The target is a four helix bundle protein from Polyangium.

Target sequence: MAGDAAGVAEQIERKDSDLARQLRRAMHSVALNTAEGAGNVAGHKRQRYQSALGSACEVLACIQVAQAMRYIGGVDARVLERMDHVIATLGRLVYRRTS

Starting nanobody, numbered sequentially along the chain: QVQLVESGGSLVQPGGSLRLSCAASGRTDSINAVGWFRQAPGKEREFVAAINLSDGSTNYADSAKGRFTLSRDNTKNTVYLQMNSLKPDDTAVYYCAAYATVDDYGKDRRRLYWGQGTQVTVSS

Backbone model:
């Protein structure tokens, strides 16, 4: 599951180690900030989830740049769907929604 | 090290057009790619379009295809997003991101930079 995004980073690294490093750092940051948000009080939860959302947007940007630079031929639709799901989920945690 | 400034965001009527600019300044050797993203109120940031500045090839999100066009001005380190046939759903803050080569103590390094955003509002 996490290996799908790691597989994209491996493909990028063959062409551009700087972009691959940025992608991996952003992916790690999503995981860390999401985990820390789950363990914190309400105010700190939002701050951690906001940081995770920013990192998820960075992951999206790195992947889209990699596609534009032709480092990857295309991104597996499942990877993009998971990224969209992660971003949407974090958005719900950061912003008030109907519930 | 590198600063991106978006401009051109405005209030327009449905069916109208806008041209957004993403201008890079600061210490940069080259811009390799530029992407546009947008974030509507209460929604997550999403991809709009990207351009490879080496070969001019472009990618567009489905929501942008046929209505938005990327172009560049090589003399100004500037990329433009021409947005036509605008709809209320296009209302968002638009962000550019640039993948730039910068000098890091004699080494070329590539880094992703973000602008601060420009507001586009499509409303009667």
């Amino acid at each position: 599951m996490a290996g799908d995004a790691a597989g994209v980073a491996e493909q990028i690294e063959r062409k551009d180690s700087d972009l691959a490093r940025q992608l991996r750092r952003a992916m790690h940051s999503v995981a860390l900030n999401t985990a820390e948000g789950a363990g914190n009080v309400a105010g700190h939860k939002r701050q951690r989830y906001q940081s995770a959302l920013g990192s998820a947007c960075e992951v999206l940007a790195c992947i889209q740049v990699a596609q534009a630079m032709r480092y990857i031929g295309g991104v597996d639709a499942r990877v993009l769907e998971r990224m969209d799901h992660v971003i949407a989920t974090l958005g719900r945690l950061v912003y008030r929604r109907t519930s | 090290q590198v600063q991106l400034v978006e401009s051109g965001g405005s209030l327009v009527q449905p069916g109208g057009s806008l041209r957004l600019s993403c201008a890079a300044s600061g210490r940069t050797d080259s811009i390799n790619a530029v992407g546009w993203f947008r974030q509507a109120p209460g929604k997550e940031r999403e991809f709009v379009a990207a351009i490879n500045l080496s070969d001019g090839s472009t990618n567009y999100a489905d929501s942008a295809k046929g209505r938005f066009t990327l172009s560049r001005d090589n003399t100004k380190n500037t990329v433009y997003l021409q947005m036509n046939s605008l709809k209320p759903d296009d209302t968002a803050v638009y962000y550019c991101a640039a993948y730039a080569t910068v000098d890091d103590y004699g080494k070329d390094r590539r880094r992703l930079y973000w602008g601060q955003g420009t507001q586009v509002t499509v409303s009667s």

All structures and effects described here come from a structure prediction model rather than from measurement, and may not reflect real binding.

The first mutant changes the binder's Asp55 to Leu, and the model predicts greatly impaired binding. Asp55, in CDR2, forms a salt bridge with Arg70 in a loop of the target. Leucine is similar in size but uncharged, and with it the model cannot place the nanobody reliably. The lost charge pair is the likely cause, and the starting design remains the parent sequence.

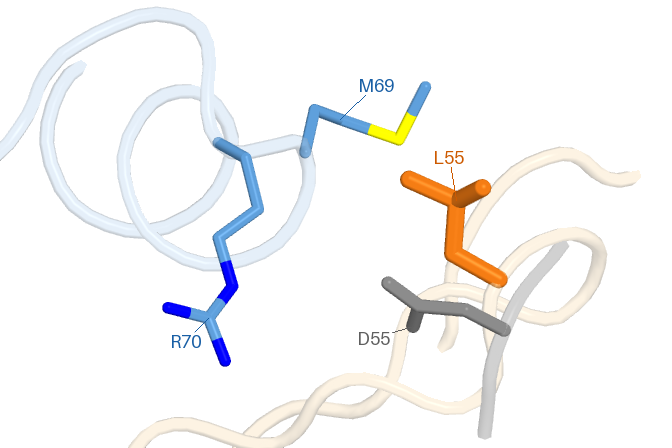
Asp55 to Leu near target Met69 and Arg70, with the old side chain in gray, the new one in orange and target residues in blue. Each close-up shows one of several predicted models, with close polar atoms joined by dashes; the text goes by what most predictions agree on, which may be fewer bonds.

Relative to the parent sequence, the Asp103 to Arg mutant probably binds about the same. Neither side chain makes a lasting contact with the target from this CDR3 position, which may be why even a charge reversal is tolerated. The replacement is not kept.

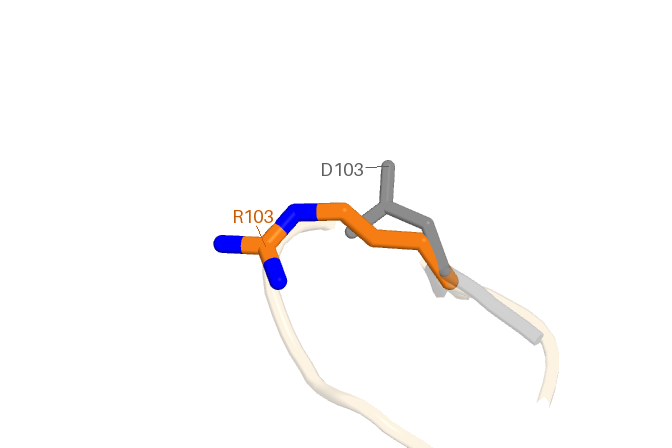
Asp103 to Arg, with no target residue near enough to be drawn.

With Asp55 to Lys, Arg109 to Ala, Arg110 to Leu and Arg111 to Leu together, predicted affinity is much lower. No dependable binding mode emerges. Removing Arg109 could relieve repulsion from the target's Arg21, but Lys55 would bring a like charge to the target's Arg70. Leu110 also cannot reproduce the salt bridge from Arg110 in CDR3 to the target's Asp16. The loss of two charge pairs plausibly outweighs any relief.

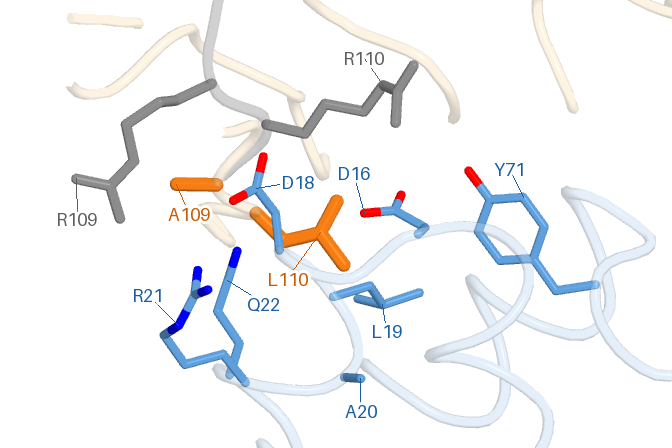
Arg110 to Leu and Arg109 to Ala, laid onto the parent's pose, with target residues including Asp16, Asp18 and Arg21.

Introducing Tyr99 to Arg is predicted to lower binding sharply. Tyr99, in CDR3, lies against the target's Asp16, Leu19 and Val65, and hydrogen bonds to Asp16 and the backbone of Leu19. Arginine might pair with the aspartate, but its flexible, charged chain seems a poor substitute for a ring among hydrophobic neighbors. The mutant's position on the target is uncertain, and the parent sequence stands.

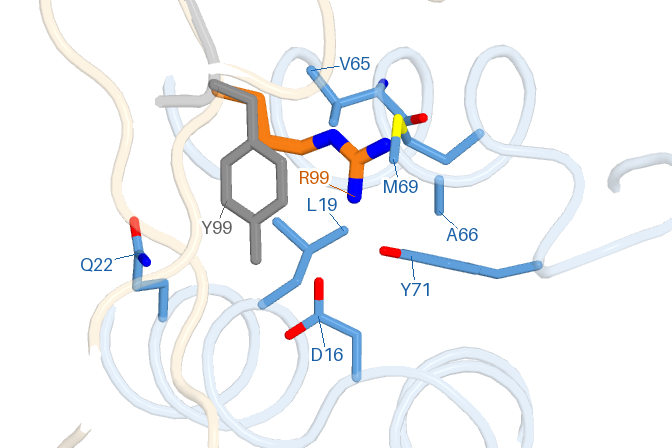
Tyr99 to Arg, laid onto the parent's pose, near target Asp16, Leu19 and Val65.

The mutant combining Ala33 to Met, Asn52 to Met, Asp108 to Lys and Leu112 to Asn loses much of the parent's modelled binding strength. In the parent, Ala33 in CDR1 touches the target's Met69, Asn52 in CDR2 hydrogen bonds to the backbone of target Ala68, and Leu112 in CDR3 rests on target Ala61. The replacements add bulk, remove a hydrogen-bonding side chain and make a nonpolar contact polar. Without a well-defined complex, their effects cannot be separated.

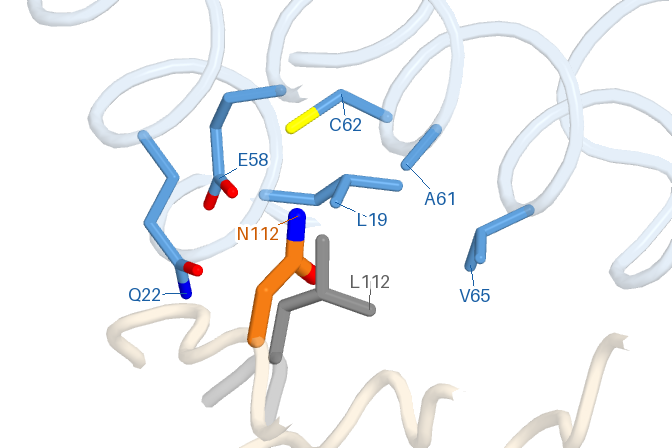
Leu112 to Asn, laid onto the parent's pose, near target Gln22, Ala61 and Val65.

Together, Asn52 to His, Asp55 to Glu, Tyr99 to Gly and Arg111 to Leu are expected to weaken binding greatly. The model finds no settled arrangement of the two proteins. Glu55 keeps the charge that faces the target's Arg70, though with a longer reach, and His52 remains polar. Gly99 is the most drastic replacement, deleting the ring and its hydroxyl, but the others may also contribute.

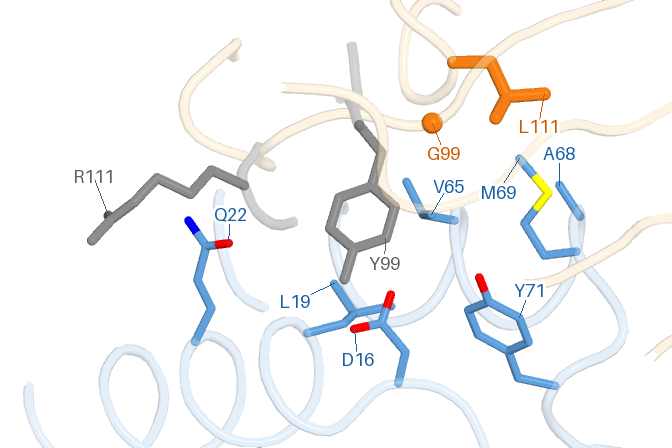
Tyr99 to Gly and Arg111 to Leu, with target residues including Asp16, Leu19, Gln22 and Val65.

For Tyr99 to Gly alone, the model predicts severely impaired binding. This replacement is therefore enough to unsettle the complex without the other three. Glycine leaves nothing to cover the target's Leu19 and Val65 or to reach its Asp16, and it may loosen CDR3 as well. Tyr99 is retained.

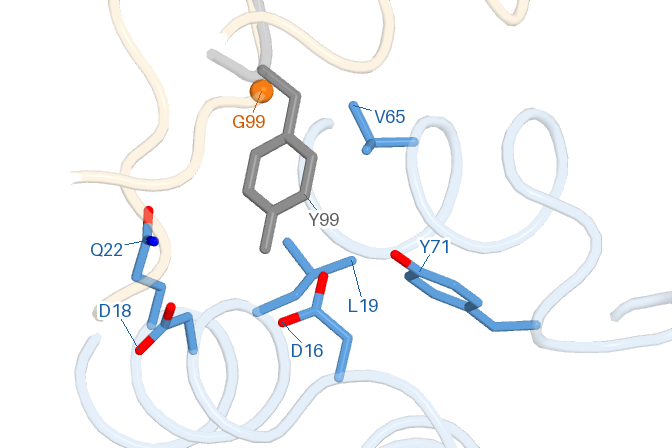
Tyr99 to Gly, laid onto the parent's pose, near target Asp16, Leu19 and Val65.

Compared with the parent sequence, Leu112 to Asp probably binds far worse. Leu112 touches the target's Ala61, and its backbone hydrogen bonds to target Gln22. Aspartate could in principle keep that bond, but it would put a carboxylate against a nonpolar helix surface, close to the target's Glu58. The cost of shedding water there may explain why the nanobody no longer docks convincingly.

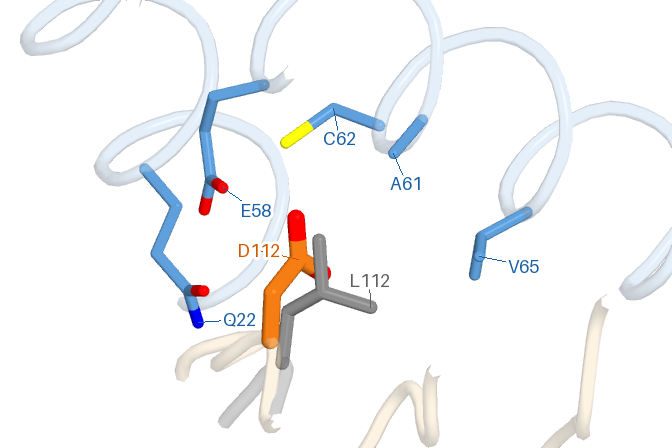
Leu112 to Asp, laid onto the parent's pose, near target Gln22, Glu58 and Ala61.

Once Ala33 to Thr, Ala50 to Asp, Ser57 to Ala and Leu112 to Tyr are in the sequence, computed affinity falls steeply. The binding geometry becomes uncertain. Asp50 introduces a charge where CDR2 only grazes the target's Ala68, Ala57 gives up a hydrogen bond to target Arg70, and Tyr112 needs more room over target Ala61 than leucine does. Any of these could matter, and none is carried forward.

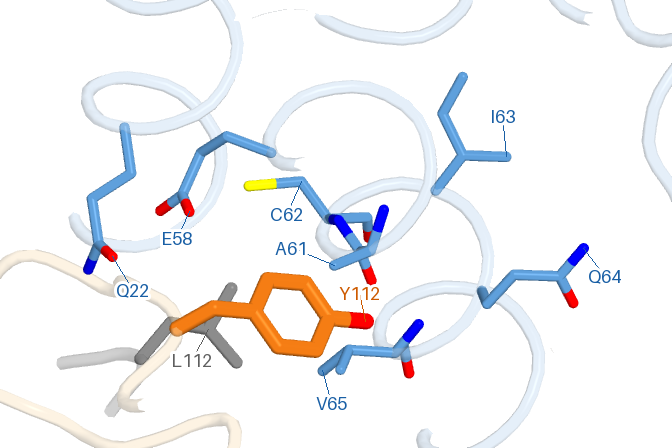
Leu112 to Tyr, laid onto the parent's pose, near target Gln22, Ala61, Cys62 and Val65.

Introducing Ala33 to Gly, Asn52 to Ser, Tyr99 to Gln and Asp108 to Ser lowers predicted binding substantially. All four side chains shrink, and the model cannot settle on a complex. Gln99 can form hydrogen bonds but has no flat face to lay on the target's Leu19 and Val65, while Gly33 loses the methyl group beside target Met69. Reduced packing is a reasonable explanation for the group as a whole.

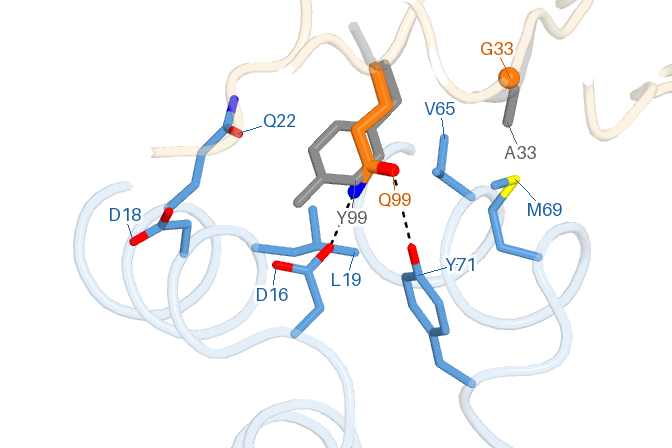
Tyr99 to Gln and Ala33 to Gly, with target residues including Leu19, Val65 and Met69.

The interaction made by the mutant with Asp55 to Gly, Tyr99 to Glu, Thr101 to Leu and Asp108 to Pro is predicted to be far weaker than the parent's. Again there is no trustworthy placement. Gly55 forfeits the salt bridge to the target's Arg70, and Glu99 would set one acid beside another, the target's Asp16. Thr101 and Asp108 have little or no contact to lose, although proline could reshape CDR3.

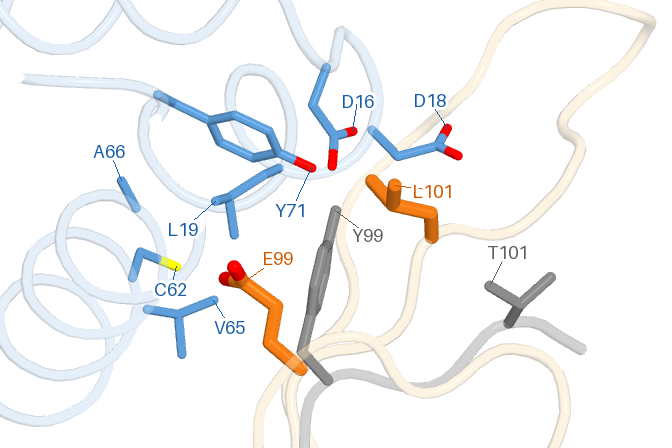
Tyr99 to Glu and Thr101 to Leu, laid onto the parent's pose, near target Asp16, Leu19 and Val65.

Arg111 to Tyr is expected to weaken binding greatly. This CDR3 arginine only brushes the target's Gln22, yet the mutant has no clearly defined bound position. The contacts do not explain so large an effect, and the starting design is still the parent sequence.

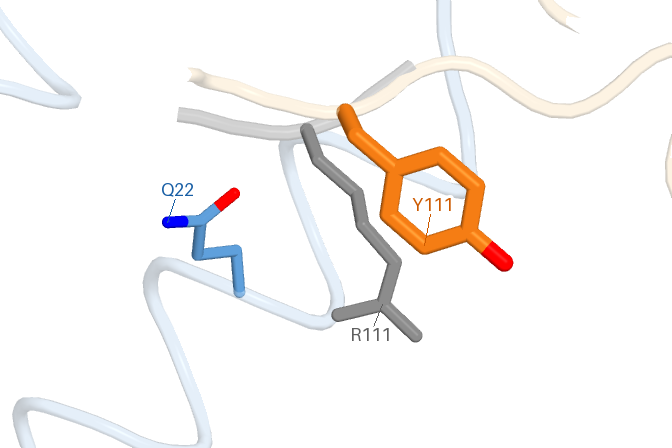
Arg111 to Tyr beside target Gln22.

For Ala33 to Val, the model predicts improved binding. Alanine reaches only the target's Met69, whereas valine also contacts its Val65 and Ala68. The two extra methyl groups appear to fill space over this nonpolar patch without adding the length of methionine or the hydroxyl of threonine, both tried only in combinations. This mutant becomes the parent sequence.

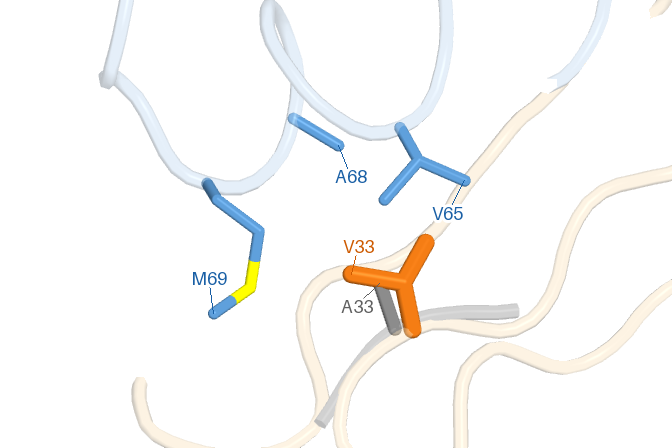
Ala33 to Val with target Val65, Ala68 and Met69.

Relative to the new parent sequence, the mutant with Asp55 to Glu, Ser57 to Gly, Asp108 to Tyr and Leu112 to Phe probably binds far worse. Phe112 spreads over the target's Leu19, Gln22, Ala61, Cys62 and Val65, but the backbone hydrogen bond to Gln22 disappears, as does the bond from framework Trp114 to target Glu58. Neither Glu55 nor Gly57 holds the target's Arg70, and Tyr108 finds no stable partner. Broader packing apparently fails to repay the lost polar contacts.

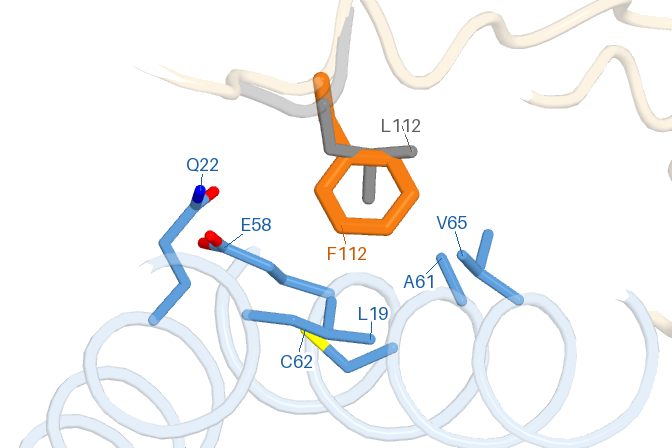
Leu112 to Phe among target Leu19, Gln22, Glu58, Ala61, Cys62 and Val65.

Once Tyr99 to Phe, Asp108 to Thr, Arg110 to Tyr and Leu112 to Ile are present, affinity is expected to be much lower. The model gives no reliable complex. Phe99 keeps the ring but lacks the hydrogen-bonding hydroxyl. Arg110 in this parent both pairs with the target's Asp16 and hydrogen bonds to its Tyr71, and tyrosine cannot supply the charge. Both partners of target Asp16 thus change at once, so little can be inferred about Thr108 or Ile112.

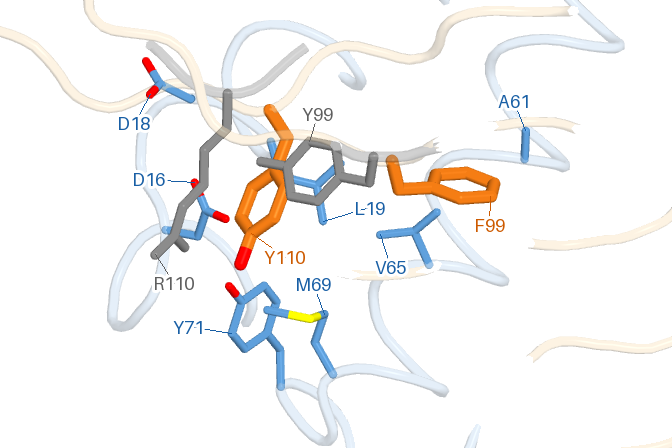
Arg110 to Tyr and Tyr99 to Phe, laid onto the parent's pose, near target Asp16, Asp18, Leu19 and Tyr71.

Introducing Asp29 to Phe, Gly56 to Asp, Tyr99 to Arg and Arg111 to Lys is predicted to lower binding drastically. The nanobody's placement is left unresolved. Asp29 and Gly56 have no persistent target contacts, and Lys111 preserves a positive charge. Arg99, which was damaging alone in the starting design, is the likeliest cause, since it removes the ring from the target's Leu19 and Val65.

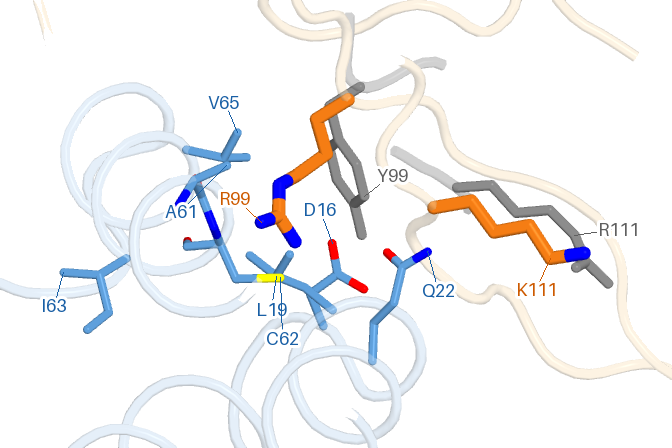
Tyr99 to Arg and Arg111 to Lys, laid onto the parent's pose, near target Asp16, Leu19, Gln22 and Val65.

The interaction made by the Asn52 to Gly mutant loses predicted strength against the parent sequence. Asn52 hydrogen bonds to the backbone of the target's Ala68, and glycine keeps no regular contact. The lost bond may account for a decline that is clear, though milder than that seen with Leu55 or Gly99. The Val33 design remains the parent.

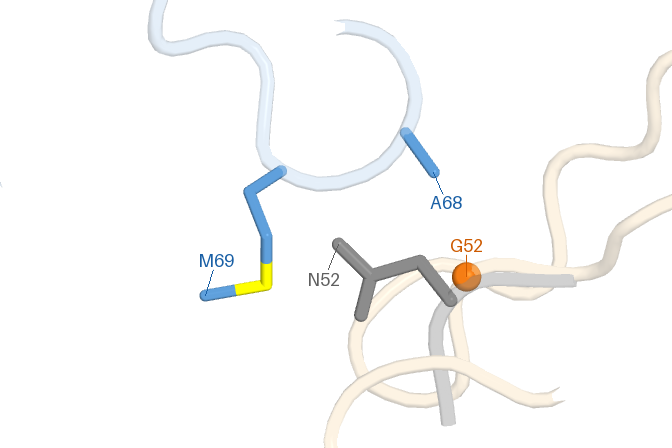
Asn52 to Gly near target Ala68 and Met69.

Together, Asp29 to Leu, Val33 to Ala, Asn52 to Gly and Leu112 to Ile are expected to improve binding. Ile112 contacts the target's Leu19, Gln22, Ala61, Cys62 and Val65, as phenylalanine did, while keeping the backbone hydrogen bond to Gln22. Leu29 stays clear of the target, Ala33 again touches only Met69, and Gly52 just skims Ala68. Elsewhere, the binder's Glu44, Asp55 and Tyr99 gain packing against the target's Leu53, Arg70 and Met69, respectively.

The compact branch of isoleucine is a plausible source of the gain, since the single replacements favored Val33 and Asn52. No mutant isolates it, however, and it did not rescue the earlier combination that altered Tyr99 and Arg110. All four replacements are carried forward.

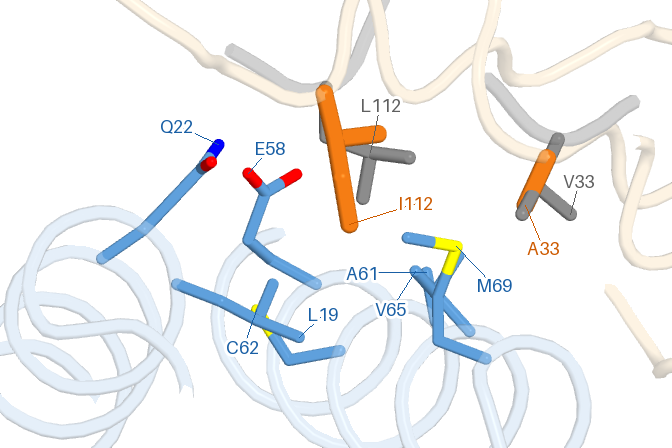
Leu112 to Ile and Val33 to Ala, with target residues including Leu19, Gln22, Ala61, Cys62, Val65 and Met69.

This mutant is the best design overall, differing from the start by Leu29, Gly52 and Ile112. It is predicted to bind far better than the starting nanobody, with moderate confidence in the modelled interface.

Final sequence: QVQLVESGGSLVQPGGSLRLSCAASGRTLSINAVGWFRQAPGKEREFVAAIGLSDGSTNYADSAKGRFTLSRDNTKNTVYLQMNSLKPDDTAVYYCAAYATVDDYGKDRRRIYWGQGTQVTVSS

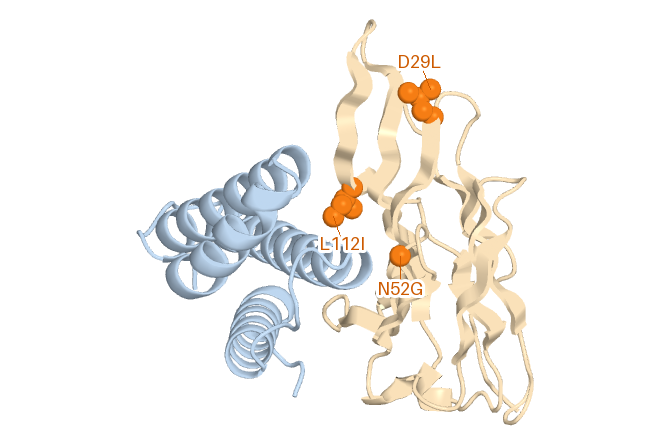
The whole final complex, with the target in pale blue, the binder in pale orange and side chains that differ from the start as orange spheres.

Against this target, the predictions favor nonpolar packing held in place by specific polar contacts. Binder position 99 favors tyrosine, whose ring covers the target's Leu19 and Val65 while it hydrogen bonds to Asp16. Position 55 favors aspartate opposite target Arg70, and position 110 favors arginine beside target Asp16 and Asp18, although Arg110 was replaced only in combinations. Position 112 suits a branched aliphatic side chain over target Ala61, with isoleucine in the best design, and position 33 suits alanine or valine beside target Met69. Asn52 helps in one background but is dispensable in another. The framework contributes through residues that were never varied, including Phe37 on the target's Leu60 and Ala61, Phe47 on its Gln64, and Trp114 bonded to its Glu58.

The predictions argue against replacing Tyr99, removing the charge pairs, or putting an acid at position 112. Aromatic rings at 112 and glutamate at 55 also appear only in poorly performing combinations. Even a residue with little direct contact needs care, since the model tolerates Arg103 but strongly disfavors Tyr111.